Student: The target is bacterioferritin from a Bacillota bacterium. What chemical problem does this site pose?

Tutor: Its helices and loops set greasy side chains beside many acidic ones, so a binder must cover the former while accommodating the latter. All structures and binding effects here are computational predictions rather than laboratory measurements.

Student: The target sequence is MQGDPRLIEALNALLADELAAINQYVVHAEMCEDWGYGKLHESFEKRAITEMRHAEELIGRILFLGGKPIVTKLTSIQIGDDVPKQLEFDRQAEERAIKAYNDAIALAAEVGDNATKDMLVEILKDEDQHMDELEELLEQIEHMTLPIFLTTQVG

The starting minibinder, our first template, is MSRRRFSDPSSSELREALRSFLKAYVTSLLRQNGDDDVDVDDLVDLAFEKADESGASFETAFFVMFDAFPLAPLKGISFEEAIDALVALLRESR

Structure prediction before any mutation:
């Protein structure tokens, strides 16, 4: 099937974001594992797994629309050297993703590709949940202080 | 400090997600080049078997598999050559 070139370009931009997020979240997960914060490790790892599924869906849709997935162009990666920095960089990545997905959803609707729109809406729900989780952790650090927060993440 | 291996059971969920992703990704690269007759599942599973056998740390194997291995055809290297290079890189990182 031949999709709208603008939509294929937007899907490839989303793929670049997803590939960057996978790298960033896995690095943060491994840093937390090395530090002994098992709960944070699990949280970052599950999020990375979800982003890999998003990347698979994007690749499959681009191919269905007759496009070529671009996998050599990743967006910027930001690695935090401590837990609050990691959470804030990841929150910023999710914020950018939410905006990009909303823009692509609007474009999919404009070009009359409701199947792509529906797929992107389901992915956007995951990104909203990721944002909510990251904001909750950052608020917990604010409320209980970092040392106390980290005791809840050992394990 | 704890340093898990790529083959460790604690890595299995992320490792299987990576396997699924790589199958989709390698399939897309081969279609772009017109090489639709390659058994992608066997190719990716062989790469995973070699990574498991290498004894490499999770971090090293994950990023070699995620970031480097799929780009081998774009650099003029066959996937068979990429598997050999993967093994060499992973053994150096042990």
């Amino acid at each position: 099937m031949q999709g709208d070139p603008r939509l294929i370009e937007a899907l490839n931009a989303l793929l670049a974001d997803e590939l960057a997020a996978i790298n960033q979240y896995v690095v943060h997960a491994e840093m937390c594992e090395d530090w002994g914060y098992g709960k944070l490790h699990e949280s970052f790892e599950k999020r990375a797994i979800t982003e890999m599924r998003h990347a698979e869906e994007l690749i499959g849709r681009i191919l269905f629309l007759g496009g070529k997935p671009i996998v050599t162009k990743l967006t910027s990666i930001q690695i935090g050297d401590d837990v609050p920095k990691q959470l804030e960089f990841d929150r910023q990545a999710e914020e950018r993703a939410i905006k990009a997905y909303n823009d692509a959803i609007a474009l999919a609707a404009e070009v009359g590709d409701n199947a792509t729109k529906d797929m992107l809406v389901e992915i956007l729900k995951d990104e909203d949940q990721h944002m909510d989780e990251l904001e909750e952790l950052l608020e917990q650090i604010e409320h209980m202080t970092l040392p106390i927060f980290l005791t809840t993440q050992v394990g | 400090m704890s340093r898990r291996r790529f083959s460790d059971p604690s890595s299995s969920e992320l490792r299987e997600a990576l396997r699924s992703f790589l199958k989709a990704y390698v399939t897309s690269l081969l279609r772009q080049n017109g090489d639709d007759d390659v058994d992608v599942d066997d190719l990716v599973d062989l790469a995973f078997e070699k990574a498991d056998e290498s004894g490499a740390s999770f971090e090293t194997a994950f990023f070699v598999m995620f970031d480097a291995f799929p780009l081998a055809p774009l650099k003029g290297i066959s996937f068979e050559e990429a598997i050999d290079a993967l093994v060499a890189l992973l053994r150096e990182s042990r």

Replacements are always in the binder, and the partners they touch are the target's. The first trial makes A24F, F63M and L71H. Phe63 rests on the target's Asn23, Val26 and Val27, while Ala24 and Leu71 only graze the surface. Is binding increased, decreased or unchanged?

Tutor: Greatly decreased, by prediction. Phe24 reaches Glu56 and Ile59, and His71 meets Thr72, but Met63 keeps only Val27. Lost packing may contribute, along with binder Arg4 and Ser20 losing polar bonds.

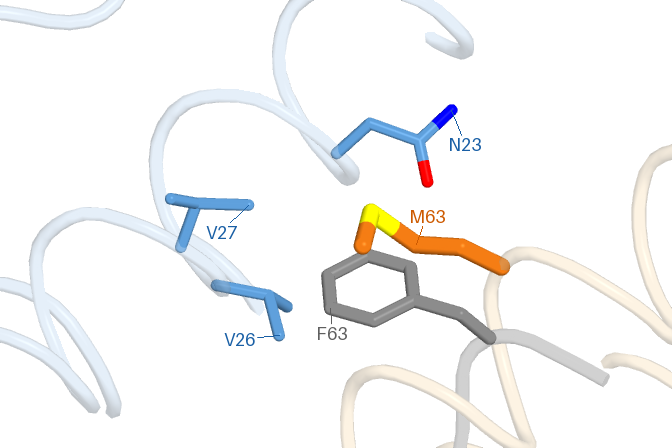
F63M, old side chain gray and new orange, beside target Asn23, Val26 and Val27 in blue. Each close-up shows one of several predicted models, with close polar atoms joined by dashes; a bond that most other predictions lack is treated as absent in the text.

Student: How would binding shift with A17D, F58W and L71V? Ala17 touches Ile49 and Met52, Phe58 touches Glu30, and Leu71 skims Val71 and Thr72.

Tutor: It would likely weaken sharply. No reliable placement emerges, though burying aspartate against greasy residues is a plausible cost.

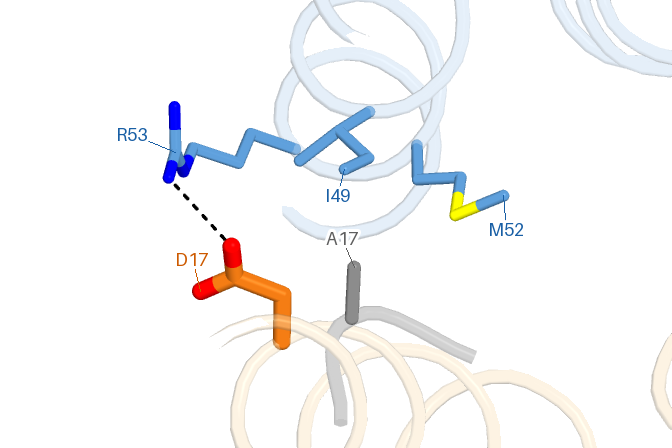
A17D near target Ile49, Met52 and Arg53.

Student: Take L29Y, F63Y and D67L. Leu29 lacks a steady partner, Phe63 covers its valine patch, and Asp67 hydrogen-bonds to Asn23. Does binding drop?

Tutor: Yes, steeply in the prediction, leaving no dependable complex. Leucine cannot make that side-chain bond, but the blame is unassigned.

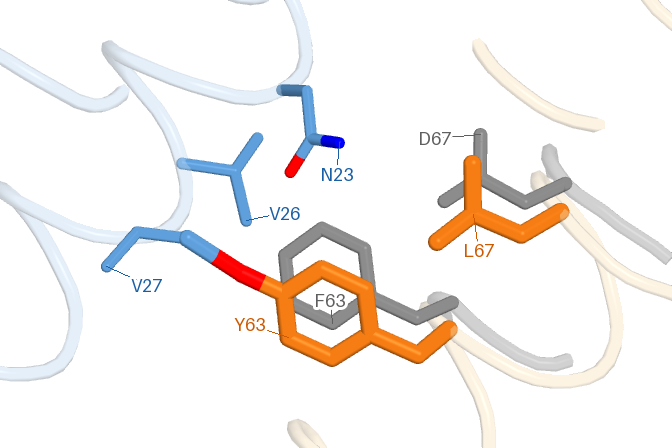
F63Y and D67L near target Asn23, Val26 and Val27.

Student: Would R4K, L14K and F62Y tighten or loosen the grip? Arg4 pairs with Glu30 and Glu45, Leu14 touches Val26, Glu45, Ile49 and Met52, and Phe62 touches Val26 and Met52.

Tutor: Tighten it, computationally, making this the template. The binder shifts and Lys4 loses steady contact, but Lys14 forms a salt bridge with Glu45. Tyr62 adds Ile22 and a hydrogen bond to Asn23. Both plausibly suit this mixed surface by combining packing with a polar tip.

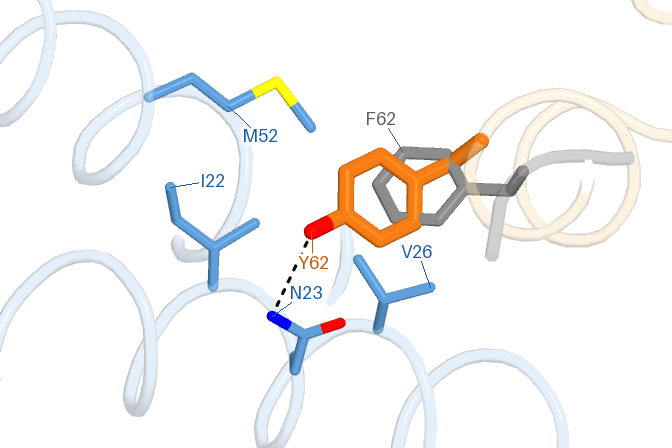
F62Y among target Ile22, Asn23, Val26 and Met52.

Student: Classify R3L, F21W and F63Y. Arg3 pairs with Glu30 and Asp34, Phe21 nestles among Leu19, Ile22, Met52 and Ala55, and Phe63 covers Val26 and Val27.

Tutor: Predicted binding is much decreased. Trp21 touches more residues and Tyr63 bonds to Val27's backbone, but Leu3 forfeits the salt bridges. Lost charge pairing or crowding may outweigh the additions.

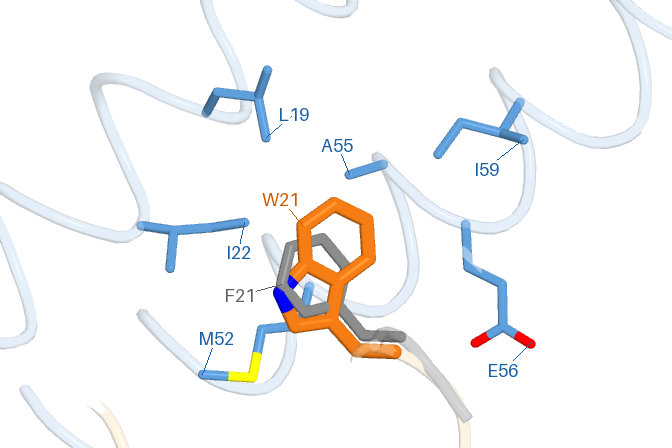
F21W among target Leu19, Ile22, Met52 and Ala55.

Student: How would binding respond to A51V alone? Ala51, in the binder's second helix, has no steady target contact.

Tutor: It would probably strengthen, and the template takes it on. Val51 has no steady partner either, so contacts cannot explain this; better packing within the binder is one guess.

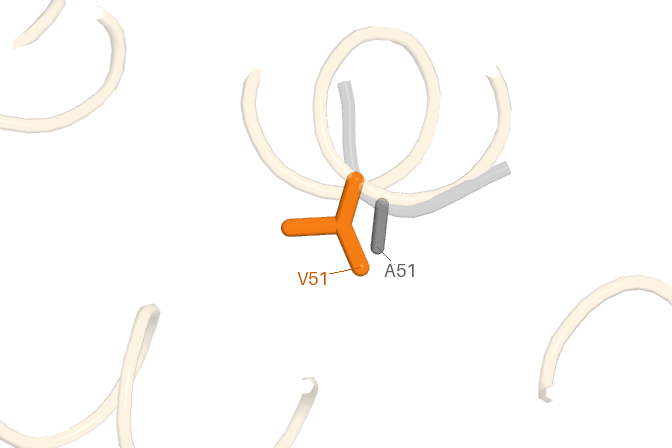
A51V, with no target residue near enough to draw.

Student: Judge S20A, F21T and A24L. Ser20 hydrogen-bonds to Glu56, Phe21 occupies its pocket, and Ala24 touches Ile59. Does binding fall?

Tutor: Yes, heavily in the model, with no trustworthy arrangement. Removing both a hydroxyl and a large ring could undermine the first helix's hold.

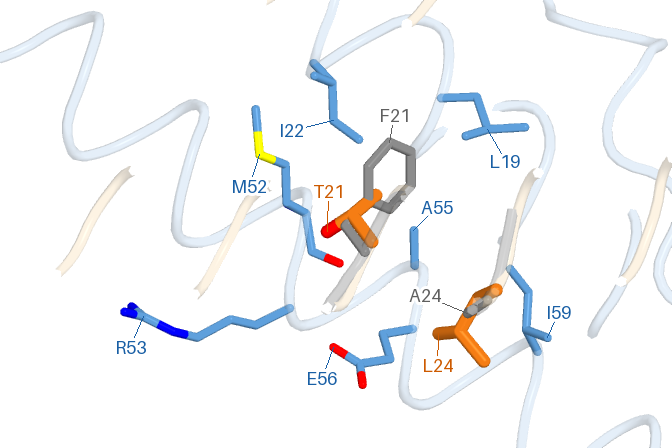
F21T and A24L laid onto the template's pose, near target Leu19, Met52, Glu56 and Ile59.

Student: Would K4L, F21Y and S28N tighten or loosen things? Lys4 brushes Glu33, Phe21 sits in its pocket, and Ser28 touches Val71.

Tutor: Loosen them considerably, the prediction says. Leu4 has no steady partner, Asn28 bonds to Pro69's backbone, and Tyr21 keeps the pocket contacts. Its hydroxyl may suit that greasy setting poorly, and binder Ser20 loses its Glu56 bond.

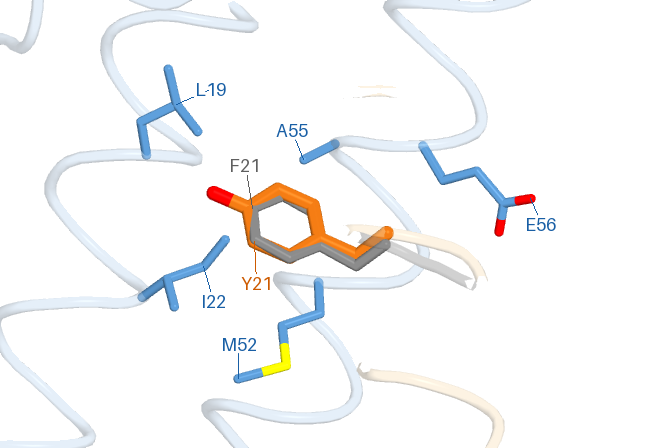
F21Y among target Leu19, Ile22, Met52 and Ala55.

Student: Classify K4R, S11Y and S28A. Lys4 grazes Glu33, Ser11 has no regular partner, and Ser28 lies against Val71.

Tutor: Predicted binding is increased, giving a new template. Arg4 pairs with Glu42, as binder Lys14 now does, Tyr11 hydrogen-bonds to Glu45, and Ala28 rests on Pro69 and Val71. Each seems matched to its surroundings, but none earns sole credit.

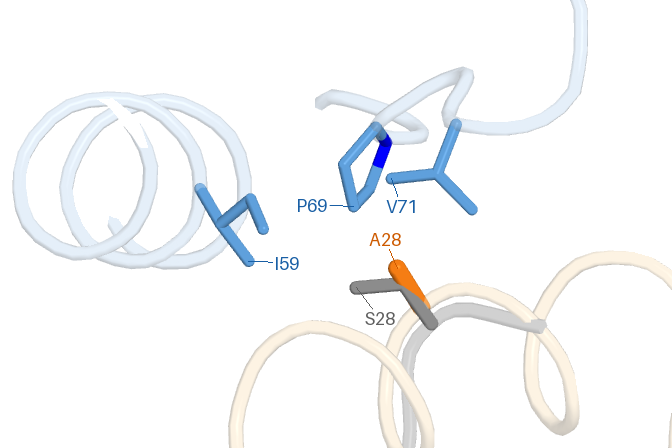
S28A near target Ile59, Pro69 and Val71.

Student: What shift comes with R3K, D35L and F63L? Arg3 pairs with Glu30 and Asp34, Asp35 lacks steady contact, and Phe63 covers the two valines.

Tutor: Probably little, so the template stays. Lys3 keeps the Asp34 bridge, Leu35 finds no partner, and Leu63 covers both valines, suggesting a ring is optional there.

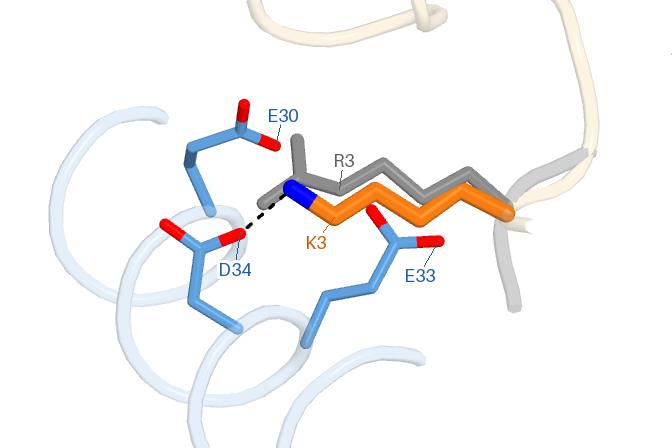
R3K beside target Glu30, Glu33 and Asp34.

Student: Judge R3K alone, at that same acidic patch. Does binding drop?

Tutor: No, it holds about steady in the prediction, and Arg3 stays. Lysine makes both salt bridges here, so positive charge seems to be what counts.

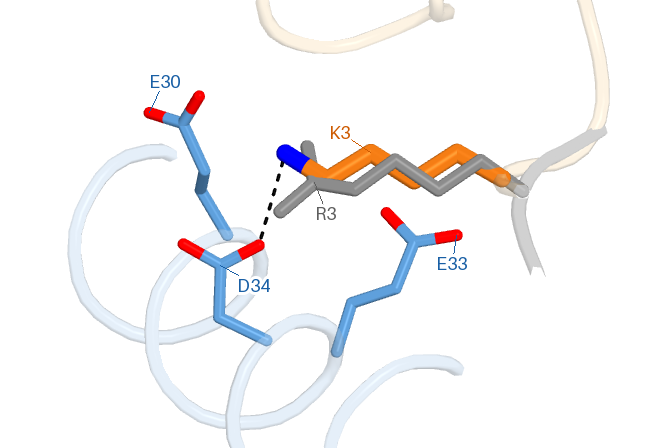
R3K alone, near target Glu30, Glu33 and Asp34.

Student: Would R4Y, S20G and F21Y tighten or loosen the grip? Arg4 pairs with Glu42, Ser20 bonds to Glu56, and Phe21 fills its pocket.

Tutor: Likely loosen it. Tyr21 keeps the pocket and Tyr4 meets His41, but the Glu42 and Glu56 bonds from these positions vanish, as do binder Arg3's bridges. Those polar losses may be responsible.

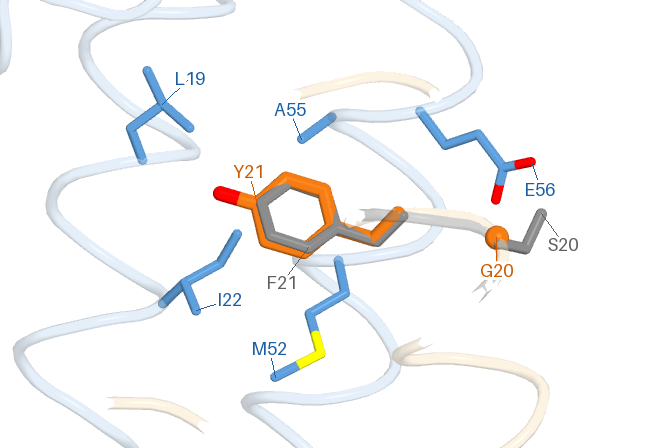
F21Y and S20G near target Leu19, Ile22, Met52 and Glu56.

Student: Classify R4L, A28M and F63L. Arg4 pairs with Glu42, Ala28 touches Pro69 and Val71, and Phe63 covers both valines.

Tutor: Essentially unchanged by prediction, so nothing carries forward. Leu4 loses the bridge and Leu63 keeps only Val26, while Met28 also reaches Ile59 and Leu63 of the target. Gains and losses may cancel.

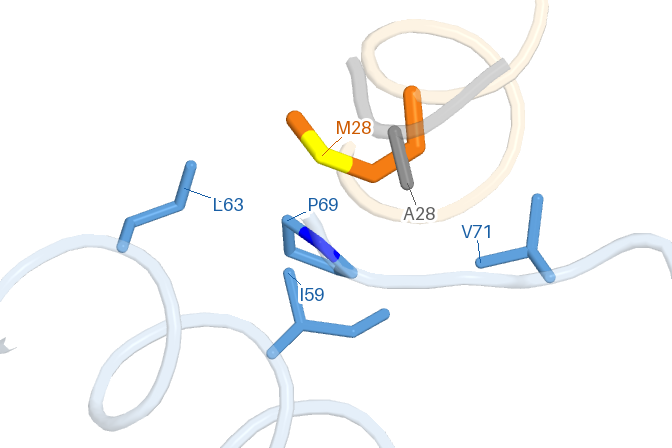
A28M among target Ile59, Leu63, Pro69 and Val71.

Student: How would binding move with F21M, L29F and Q32V? Phe21 is in its pocket, Leu29 touches Val71, and Gln32 hydrogen-bonds to Thr72 and Val71's backbone.

Tutor: It would probably weaken greatly. Phe29 adds Thr72, but Met21 retains only Met52 and Val32 cannot make those bonds, apparently eroding two anchors together.

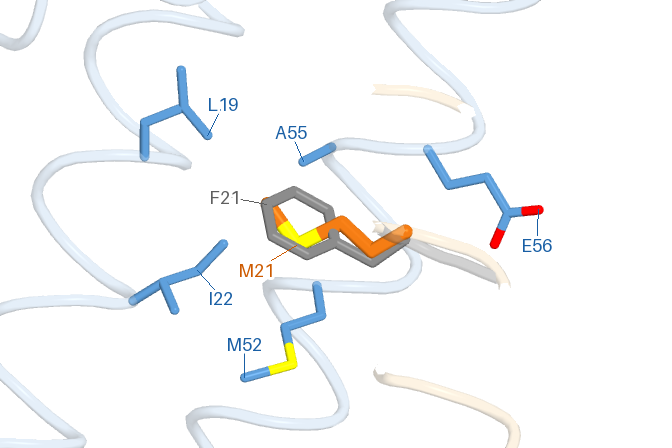
F21M near target Leu19, Ile22, Met52 and Ala55.

Student: Judge D35L alone, on a binder loop without steady target contact. Does binding decline?

Tutor: No, it is predicted to hold roughly level, and the template stands. Leu35 also lacks a partner, which probably explains the indifference.

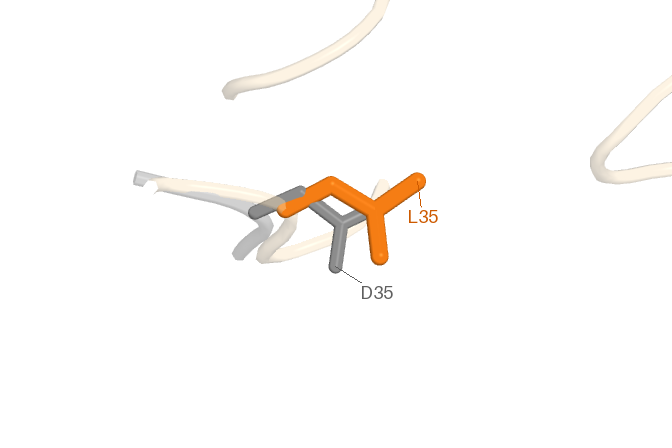
D35L, with no target residue within drawing range.

Student: Would A24E, A28L and F63V tighten or loosen the hold? Ala24 touches Glu56 and Ile59, Ala28 touches Pro69 and Val71, and Phe63 covers the valines.

Tutor: Loosen it, as modelled. Leu28 adds Ile59, but Glu24 and Val63 hardly reach the target, and binder Gln32 loses its hydrogen bonds. Glutamate may be repelled by Glu56, and valine may be too short.

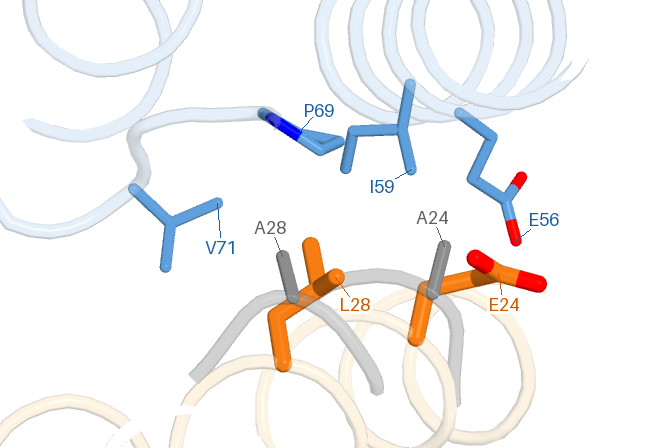
A28L and A24E near target Glu56, Ile59, Pro69 and Val71.

Student: Which design comes out best overall?

Tutor: The template carrying S11Y, L14K, S28A, A51V and F62Y, with Arg4 restored. It has a confidently modelled interface and far better predicted binding than the start: MSRRRFSDPSYSEKREALRSFLKAYVTALLRQNGDDDVDVDDLVDLAFEKVDESGASFETAYFVMFDAFPLAPLKGISFEEAIDALVALLRESR

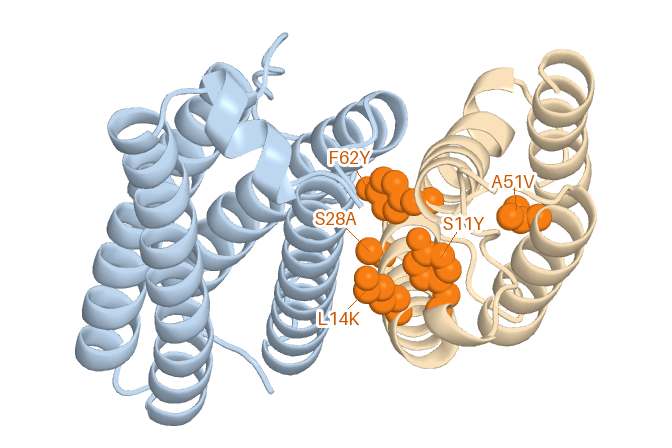
The whole final complex, target pale blue and binder pale orange, with side chains differing from the start as orange spheres.

Student: What does this target want from a binder?

Tutor: The predictions favor a greasy center with polar edges. On the binder, that means Phe21 in the pocket by target Leu19 and Met52, Tyr62 reaching Asn23, and phenylalanine or leucine at 63 over the valines. They favor positive charge at 3 and 14, and less clearly 4, facing the acids, hydrogen bonding from Tyr11, Ser20 and Gln32, alanine at 24, nonpolar packing at 28, and valine at 51.

They discourage acids at 17 or 24, stripping polar bonds, and replacing Phe21, though those lessons all come from combined replacements.